Target, a putative ATP-binding component of an ABC superfamily protein from Alteromonadales (possibly one domain of it): MIQLEHVMFAPANNQNSAPILDNISLTIKAGETCILSGASGSGKSTLLAIIGGLTRPCSGLVLINQAAISKMPDYHASRLRQQTIGFIFQQFNLFDELTVLENIRTALVPVKDTTGAEQRINRYLELVSLSHKKNAFGKDLSGGEKQRCAIVRSLVNSPTLLLADEPTANLDRANSILIIELLQWLSKQGVTLLIATHDPLFASLMPDATVLHIEQGKLR

Starting design, an 87-residue minibinder: MRRRSSRERIELLFRLARIALRALKDKDDPEAEELYKKFVKIYDKVADDDDDDEDSEDELLDLLYAVIELIRKKNPDLFEPFLPLLN

Predicted structure:
């Protein structure tokens, strides 16, 4: 579950008259799927980064499973992310010089106990129809294959929360449908999802999802 | 025991650290130079087959995150691919 209380954010060198996030308060329950809708530049990516503890808010409180990730020392916030949160990025963030397997294993780099991780990787690679590419390099993958690889990477530590930033923006329609169907399956497994997207296919294919709207740093 | 698994992890850490050091681009920075010298020392130690593999892993992990933090500070346009490592 996610709780935000009066979250404000502006860059340190703020030449804008308005903050990027302006008094955001929200609650997302465990197992809930939320679609964060809004135009480019509305604050969607910044909000996900703050919820995930990658960026500290200027003021306000961010709680993940009742733990104040916004007030933790960096070490403790990093451990909470490692155990609880998976990220899916618009730009995939794969290393071109690493194989599919190696890219997925980057999620294990900070982890001390990797028991069962290789079995989970293989299971998820089969689930996303990518097992035949496990030794292919990131640079040789299609956009749809890159995003499927990135999703497996996000799942390897068994997160209970997935934060997805424009997960279909760089994909054709056929691959977008496959990614959304995978996210639907994860929702049915009880994973909490927060998906920042413009893509109208999400509302169509996930009709039970809660829709939140952000405009100029404010929730509607 | 865990030595084979530890060797695969060390190899991945070396590849990641090399990728991260290349992303700094500008070796005129004394902080970047210091990190690069540390990388070479750790690489040489492991190449000589030292028995202290667990200490080398911890050293290399600390180095990797120090380089990533320097990229965030100095080359923010190149930082985004490293976001998954912050988990």
């Amino acid at each position: 579950m996610i709780q935000l209380e009066h979250v404000m954010f502006a860059p340190a060198n703020n030449q804008n008259s308005a903050p990027i996030l302006d008094n955001i308060s929200l609650t997302i329950k465990a197992g809930e799927t939320c679609i964060l809708s809004g135009a480019s530049g509305s604050g969607k990516s910044t909000l996900l980064a703050i919820i995930g503890g990658l960026t500290r808010p200027c003021s306000g409180l961010v709680l993940i499973n009742q733990a104040a990730i916004s007030k933790m020392p960096d070490y403790h916030a990093s451990r909470l992310r490692q155990q609880t949160i998976g990220f899916i990025f618009q730009q995939f963030n794969l290393f071109d010089e690493l194989t599919v397997l190696e890219n997925i294993r980057t999620a294990l780099v900070p982890v001390k106990d990797t028991t069962g991780a290789e079995q989970r990787i293989n299971r998820y690679l089969e689930l996303v129809s990518l097992s035949h590419k496990k030794n292919a390099f990131g640079k040789d993958l299609s956009g749809g294959e890159k995003q499927r690889c990135a999703i497996v990477r996000s799942l390897v530590n068994s997160p209970t929360l997935l934060l997805a930033d424009e997960p279909t923006a760089n994909l054709d329609r056929a691959n977008s449908i496959l990614i959304i169907e995978l996210l639907q399956w994860l929702s049915k497994q009880g994973v909490t999802l927060l998906i920042a997207t413009h893509d109208p296919l999400f509302a169509s294919l996930m009709p039970d999802a809660t829709v939140l709207h952000i405009e100029q740093g404010k929730l509607r | 025991m865990r030595r084979r698994s530890s060797r695969e992890r060390i190899e991945l850490l070396f590849r990641l650290a090399r990728i991260a050091l290349r992303a700094l681009k500008d070796k005129d920075d004394p902080e970047a130079e210091e990190l690069y010298k540390k990388f070479v020392k750790i690489y040489d130690k492991v190449a000589d087959d030292d028995d202290d593999d667990e200490d080398s892993e911890d050293e290399l992990l600390d180095l990797l995150y120090a380089v990533i933090e320097l990229i965030r500070k100095k080359n923010p346009d190149l930082f985004e691919p490293f976001l998954p490592l912050l988990n």

The site combined hydrophobic target residues, including F89, F95, L98 and V109, with nearby charges such as E97, E102 and R105. Binder helix 1 laid L12, L13, L16 and I19 across this surface, while its R15 and R22 formed salt bridges with target E102 and E97. Binder helix 4 set F82 and L85 against target F95, and L83 and P84 against target F89.

All structures and effects on binding here came from prediction, so they are plausible guesses rather than measurements. Each mutant was compared with the parent sequence, meaning the best design up to that point.

## Mutant 1: R15K

R15K was computed to be favorable. In helix 1, arginine had touched target L98 and E102 and formed a salt bridge with the latter. Lysine kept the bridge and the L98 contact, with less packing against E102. Its slimmer cationic side chain may have fitted more easily, though the contacts did not explain the gain. K15 became part of the parent sequence.

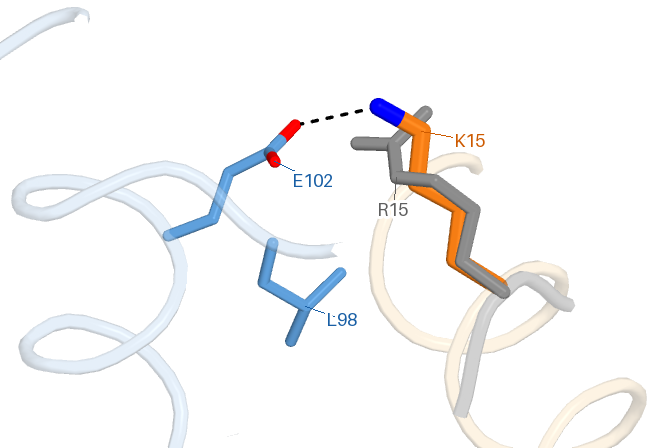
R15K near target L98 and E102, with the old side chain gray, the new one orange and target residues blue. Each close-up shows one of several predicted models, with close polar atoms joined by dashes; a bond that most other predictions lack is treated as absent in the text.

## Mutant 2: D50E

D50E left the ranking essentially unchanged. Neither acid at this loop position made a lasting contact with the target, so the extra methylene had little to act on. A salt bridge appeared between binder E8 and target R105 without evident benefit, and D50 stayed.

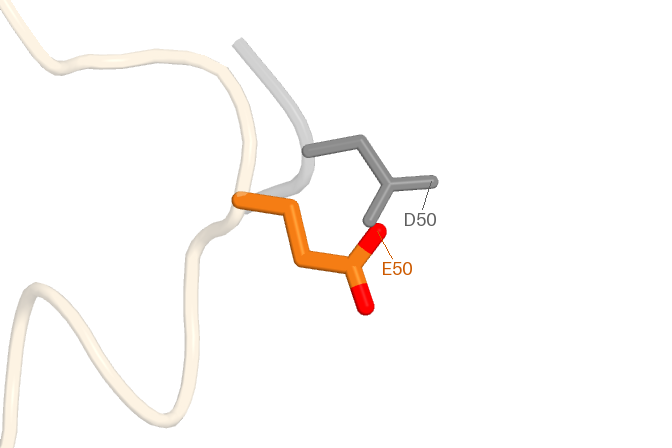
D50E, with no target residue close enough to be drawn.

## Mutant 3: F82I and L86N

F82I with L86N was predicted to bind far worse and was rejected. In helix 4, isoleucine lost the phenylalanine's contact with target F95. In the following loop, N86 only grazed target F87, whereas L86 had made a backbone hydrogen bond to target R81.

The binder also settled differently: its L83 and P84 left target F89, P84 left target N93, and its R72 approached the like-charged target R81. Losing an aromatic pairing could have unseated the helix, but the two edits were not separated.

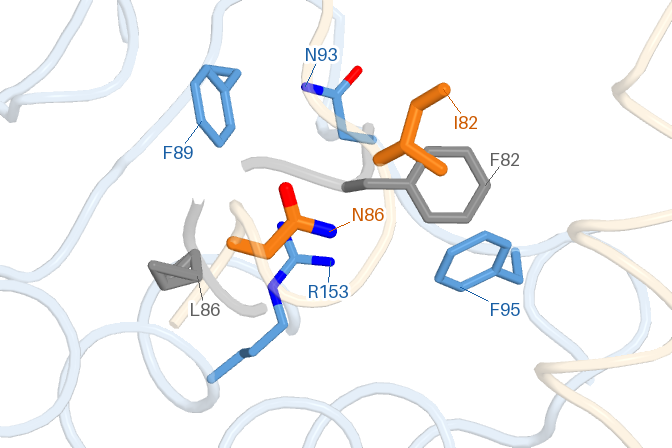
L86N and F82I with target F89, N93, F95 and R153, the old binder laid onto the new pose.

## Mutant 4: I19V and F82V

The pair I19V and F82V ranked far worse and was dropped. I19, in helix 1, had reached target F95, E97 and L98, but valine reached only F95. V82 merely brushed that same ring. Binder P84 also lost target F89, and L86 lost its hydrogen bond. Shrinking two side chains around F95 probably left it poorly covered, although each edit's share was unknown.

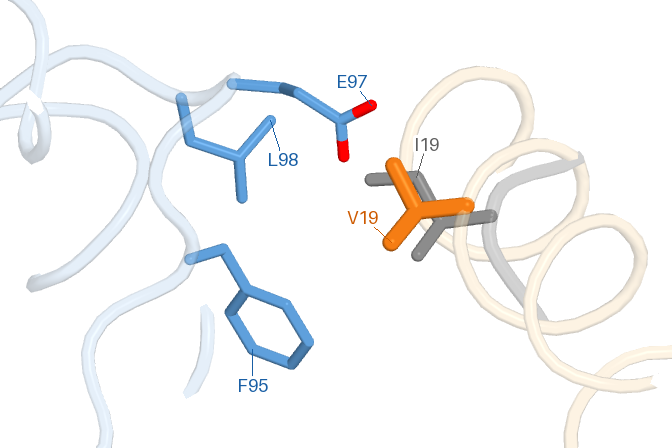
I19V beside target F95, E97 and L98.

## Mutant 5: E80D

E80D was computed to be neutral. In the parent sequence, this helix 4 glutamate only skimmed target Q91 and N93, and the shorter aspartate skimmed N93 alone. There was apparently little to lose, and E80 remained.

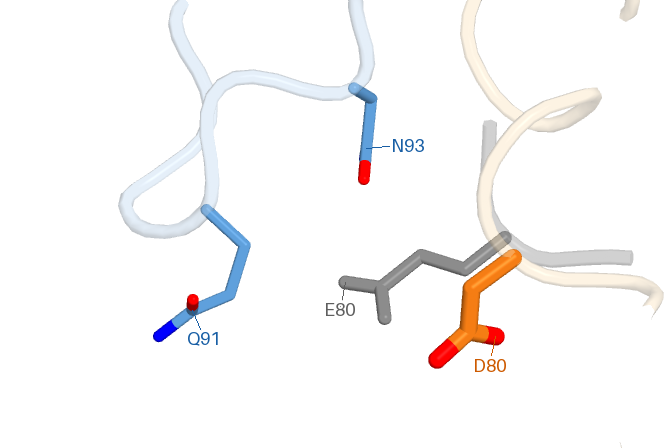
E80D near target Q91 and N93.

## Mutant 6: P81L and N87Q

P81L with N87Q ranked level with the parent sequence. Leucine turned the proline's light touch on target N93 and F95 into fuller packing. At the binder's C-terminus, glutamine brushed target S78, R81, Q82 and S154, where asparagine had brushed only R81. The added contact brought no net predicted gain, and neither edit was kept.

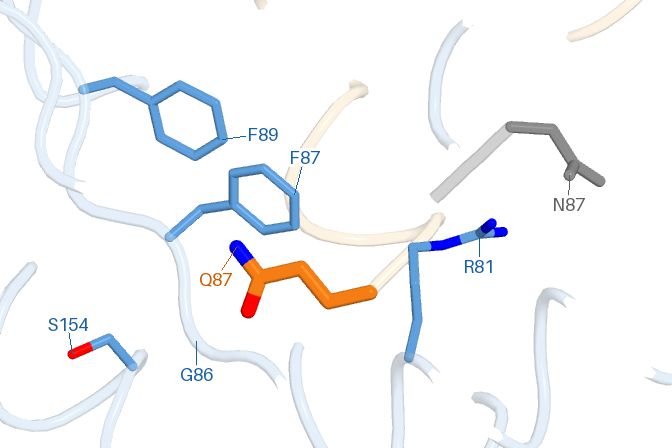
N87Q with target R81, G86, F87, F89 and S154, the old binder laid onto the new pose.

## Mutant 7: L61H

L61H made no clear difference to predicted binding. From helix 3, leucine had rested against target V109, whereas the more polar histidine made only glancing contact with target V109 and P110. This suggested a peripheral role for L61, which stayed in place.

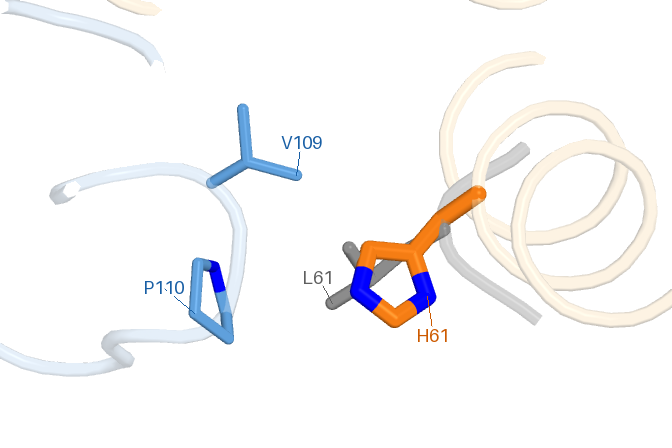
L61H next to target V109 and P110.

## Mutant 8: R22E

With R22E, the ranking held steady. Reversing this helix 1 charge removed the salt bridge to target E97 and left the glutamate without a stable partner, while binder E8 paired with target R105. Exposed salt bridges often contribute little because water competes for both charges, which may have applied here. The edit was not adopted.

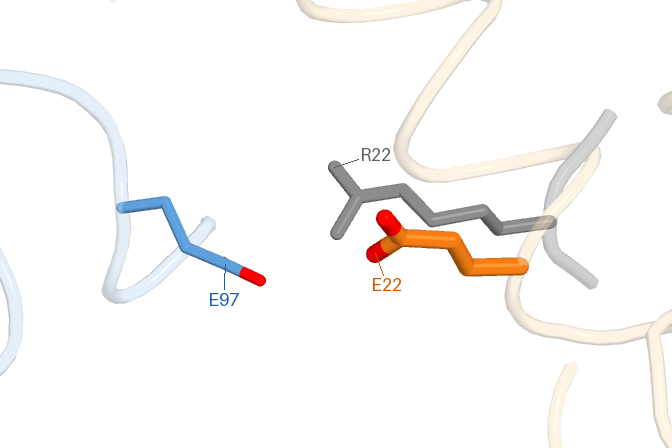
R22E near target E97.

## Mutant 9: E80A

E80A was predicted to bind about as well as the parent sequence. In place of the glutamate's faint contacts, A80 made a backbone hydrogen bond to target N93, which required no long side chain. Binder P81 settled against target F95, and a backbone bond from binder N87 to target S78 replaced the one from L86 to target R81. These exchanges gave no net gain, so E80 stayed.

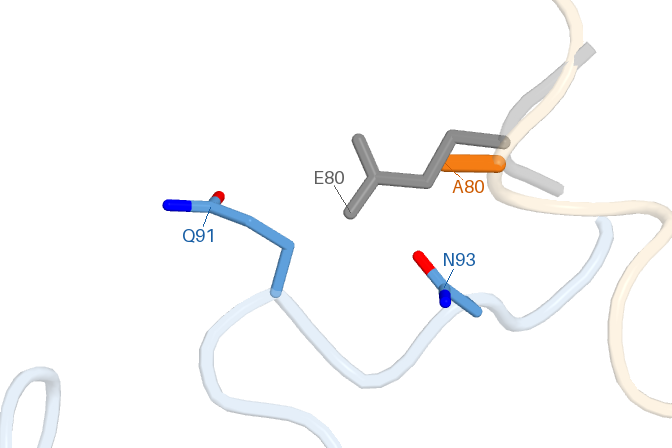
E80A near target Q91 and N93.

## Mutant 10: R22K

R22K was also computed to be neutral. Lysine preserved the positive charge but did not sustain the salt bridge to target E97. Together with R22E, this implied that the bridge was dispensable. The parent sequence kept its arginine.

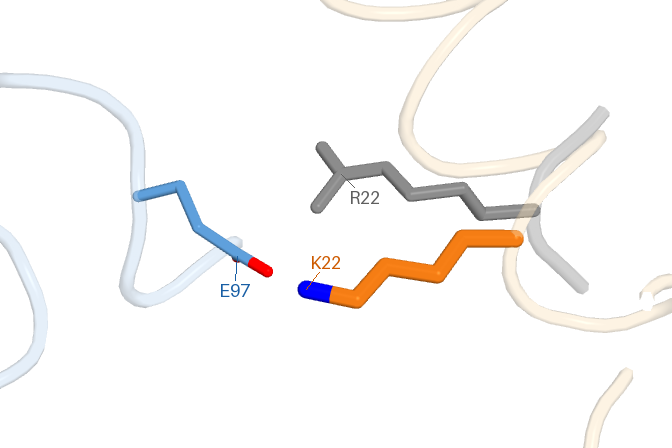
R22K near target E97.

## Mutant 11: R22K and K73E

Combining R22K with K73E did not move the ranking appreciably. The bridge to target E97 was again absent, and position 73 in helix 3 stayed clear of the target with either charge. As R22K alone had been neutral, K73E appeared to matter little as well. Both were set aside.

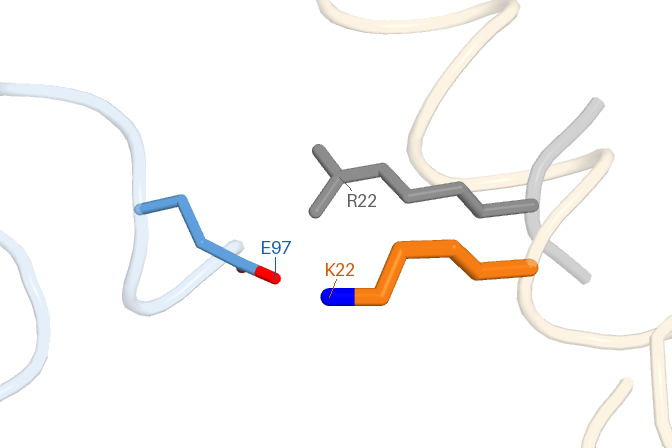
R22K, from the double mutant, near target E97.

## Mutant 12: E8D and E80K

E8D with E80K ranked on a par with the parent sequence and was not retained. In helix 1, aspartate gave up the glutamate's faint contact with target R105, while K80 only grazed target N93.

Binder P81, L83 and N87 gained contacts with target F95, L54 and S78, respectively. Meanwhile binder P84 left target F89 and N93, and L86 lost its hydrogen bond. The binder's C-terminal end seemed able to trade contacts at little cost.

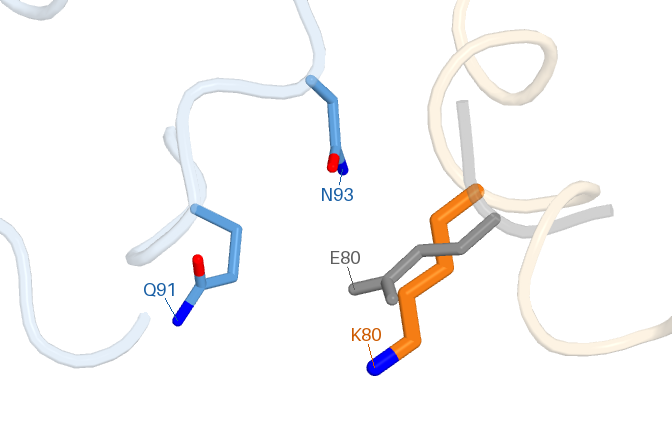
E80K near target Q91 and N93.

## Mutant 13: R9M

R9M had little effect on predicted binding. From helix 1, arginine had touched target V109 and hydrogen-bonded to the backbone of target L108, V109 and V111. Methionine lost those bonds but lay against L108 and V109, so nonpolar contact may have compensated. Binder N87 also gained backbone bonds to target S78 and R81 as L86 lost its own. R9 was retained.

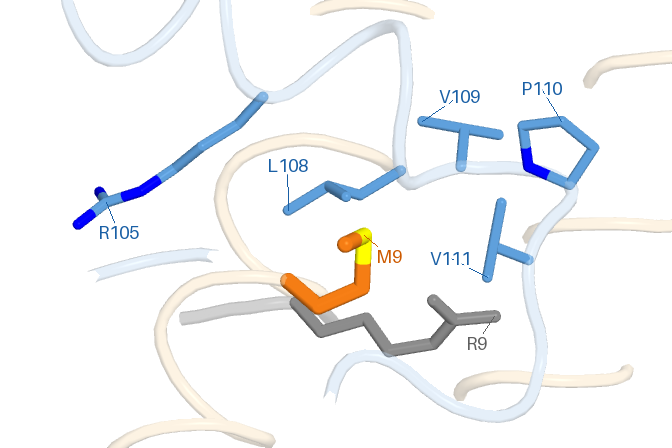
R9M among target R105, L108, V109, P110 and V111.

## Mutant 14: L13M and L16M

L13M with L16M was computed to be unfavorable and was discarded. In helix 1, M13 kept the leucine's contact with target V109. M16 kept target T106 but exchanged F95 for V109. Binder L12 gained target T106, while L85 lost target V109 and L86 lost its hydrogen bond. Flexible methionines may have filled this hydrophobic patch less snugly than leucines, though neither edit was tested alone.

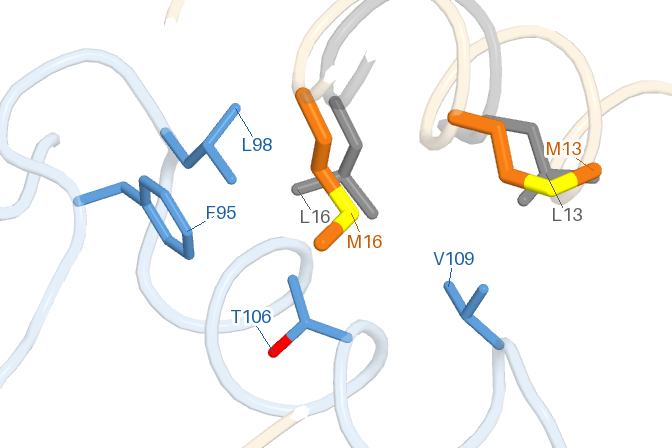
L16M and L13M with target F95, L98, T106 and V109.

## Mutant 15: L16I and F82L

L16I with F82L was predicted to bind far worse, and the parent sequence stood. I16 held on to target T106 but lost F95, which L82 now touched only lightly. Binder L85 again left target V109, and L86 lost its hydrogen bond. Both helices thus had less contact with F95, a plausible cause of the large drop.

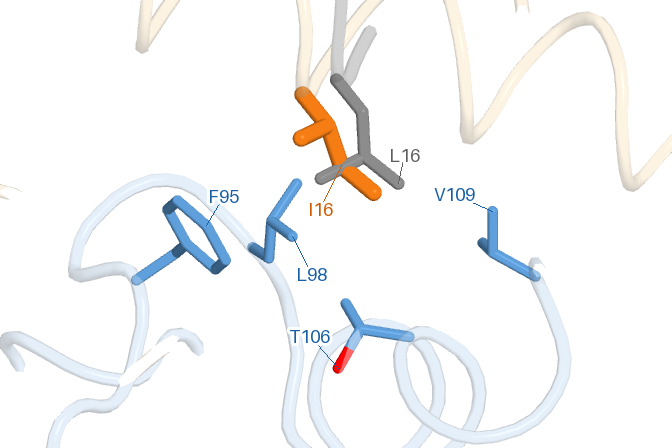
L16I with target F95, L98, T106 and V109.

## Mutant 16: E80V and P84G

E80V with P84G ranked worse and was not carried forward. V80 stayed at the fringe of target N93. P84 had nestled among target F89, N93 and R153, but glycine only brushed target P110, although binder P81 gained contact with target F95. Since position 80 had tolerated three other residues, the likelier cause was P84G, which removed a nonpolar ring and made the backbone more flexible. That remained an inference.

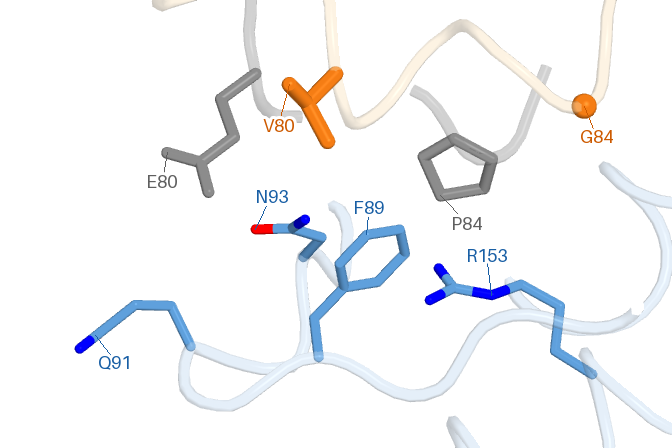
P84G and E80V with target F89, Q91, N93 and R153.

## Mutant 17: F82L

On its own, F82L was computed to be unfavorable, so F82 stayed. Leucine still met target F95, but binder L85 lost target V109. The larger, flat ring may have both paired better with F95 and positioned the rest of helix 4, consistent with the losses in every mutant that replaced it. The steeper drop in mutant 15 suggested that L16I had added a cost of its own.

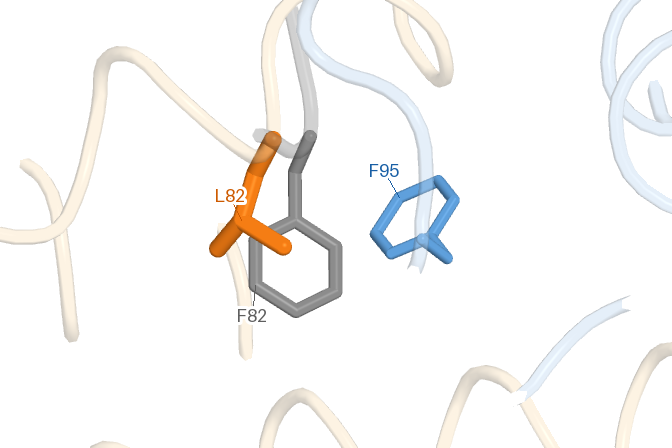
F82L against target F95.

## Mutant 18: L85I and L86V

L85I with L86V was predicted to bind better and became the parent sequence. I85 kept the leucine's contacts with target T106 and V109 and added F95. The backbone hydrogen bond at binder position 86 moved from target R81 to S78. Binder E80 now lay against target F89 and N93 and hydrogen-bonded to N93, while P84 left those two residues. Isoleucine's different branching may have suited the hydrophobic patch, but the gain could be credited only to the pair.

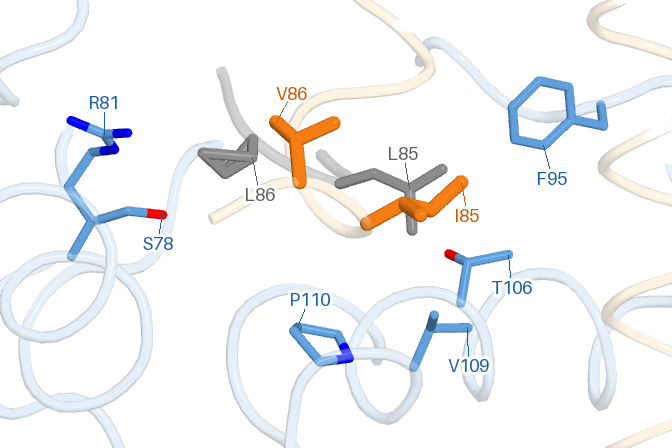
L85I and L86V with target S78, R81, F95, T106, V109 and P110.

## The final design

Mutant 18 was the best design overall. It carried R15K, L85I and L86V, ranked better than the start and had a confidently predicted interface.

Final sequence: MRRRSSRERIELLFKLARIALRALKDKDDPEAEELYKKFVKIYDKVADDDDDDEDSEDELLDLLYAVIELIRKKNPDLFEPFLPIVN

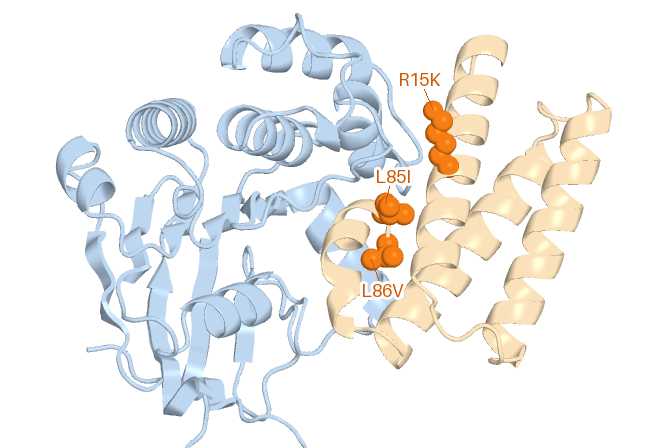
The whole final complex, with the target pale blue, the binder pale orange and the side chains that differ from the start as orange spheres.

## What the target wanted

The predictions favored close hydrophobic coverage of target F95, T106 and V109 from both binder helices. The clearest preference was for phenylalanine at binder position 82, against target F95. Leucine at 13 and 16, isoleucine at 19 and proline at 84 also looked worth keeping, although that evidence came from paired edits. Lysine was favored over arginine at 15, opposite target E102, and isoleucine at 85 was favored together with valine at 86.

Binder positions 8, 9, 22, 50, 61, 73, 80, 81 and 87 tolerated the edits tried, and individual polar contacts at the rim came and went with little predicted effect. The changes to avoid were aliphatic replacements for binder F82, combinations that shrank or reshaped the side chains around target F95 so that they lost contact with it, and probably glycine at binder position 84.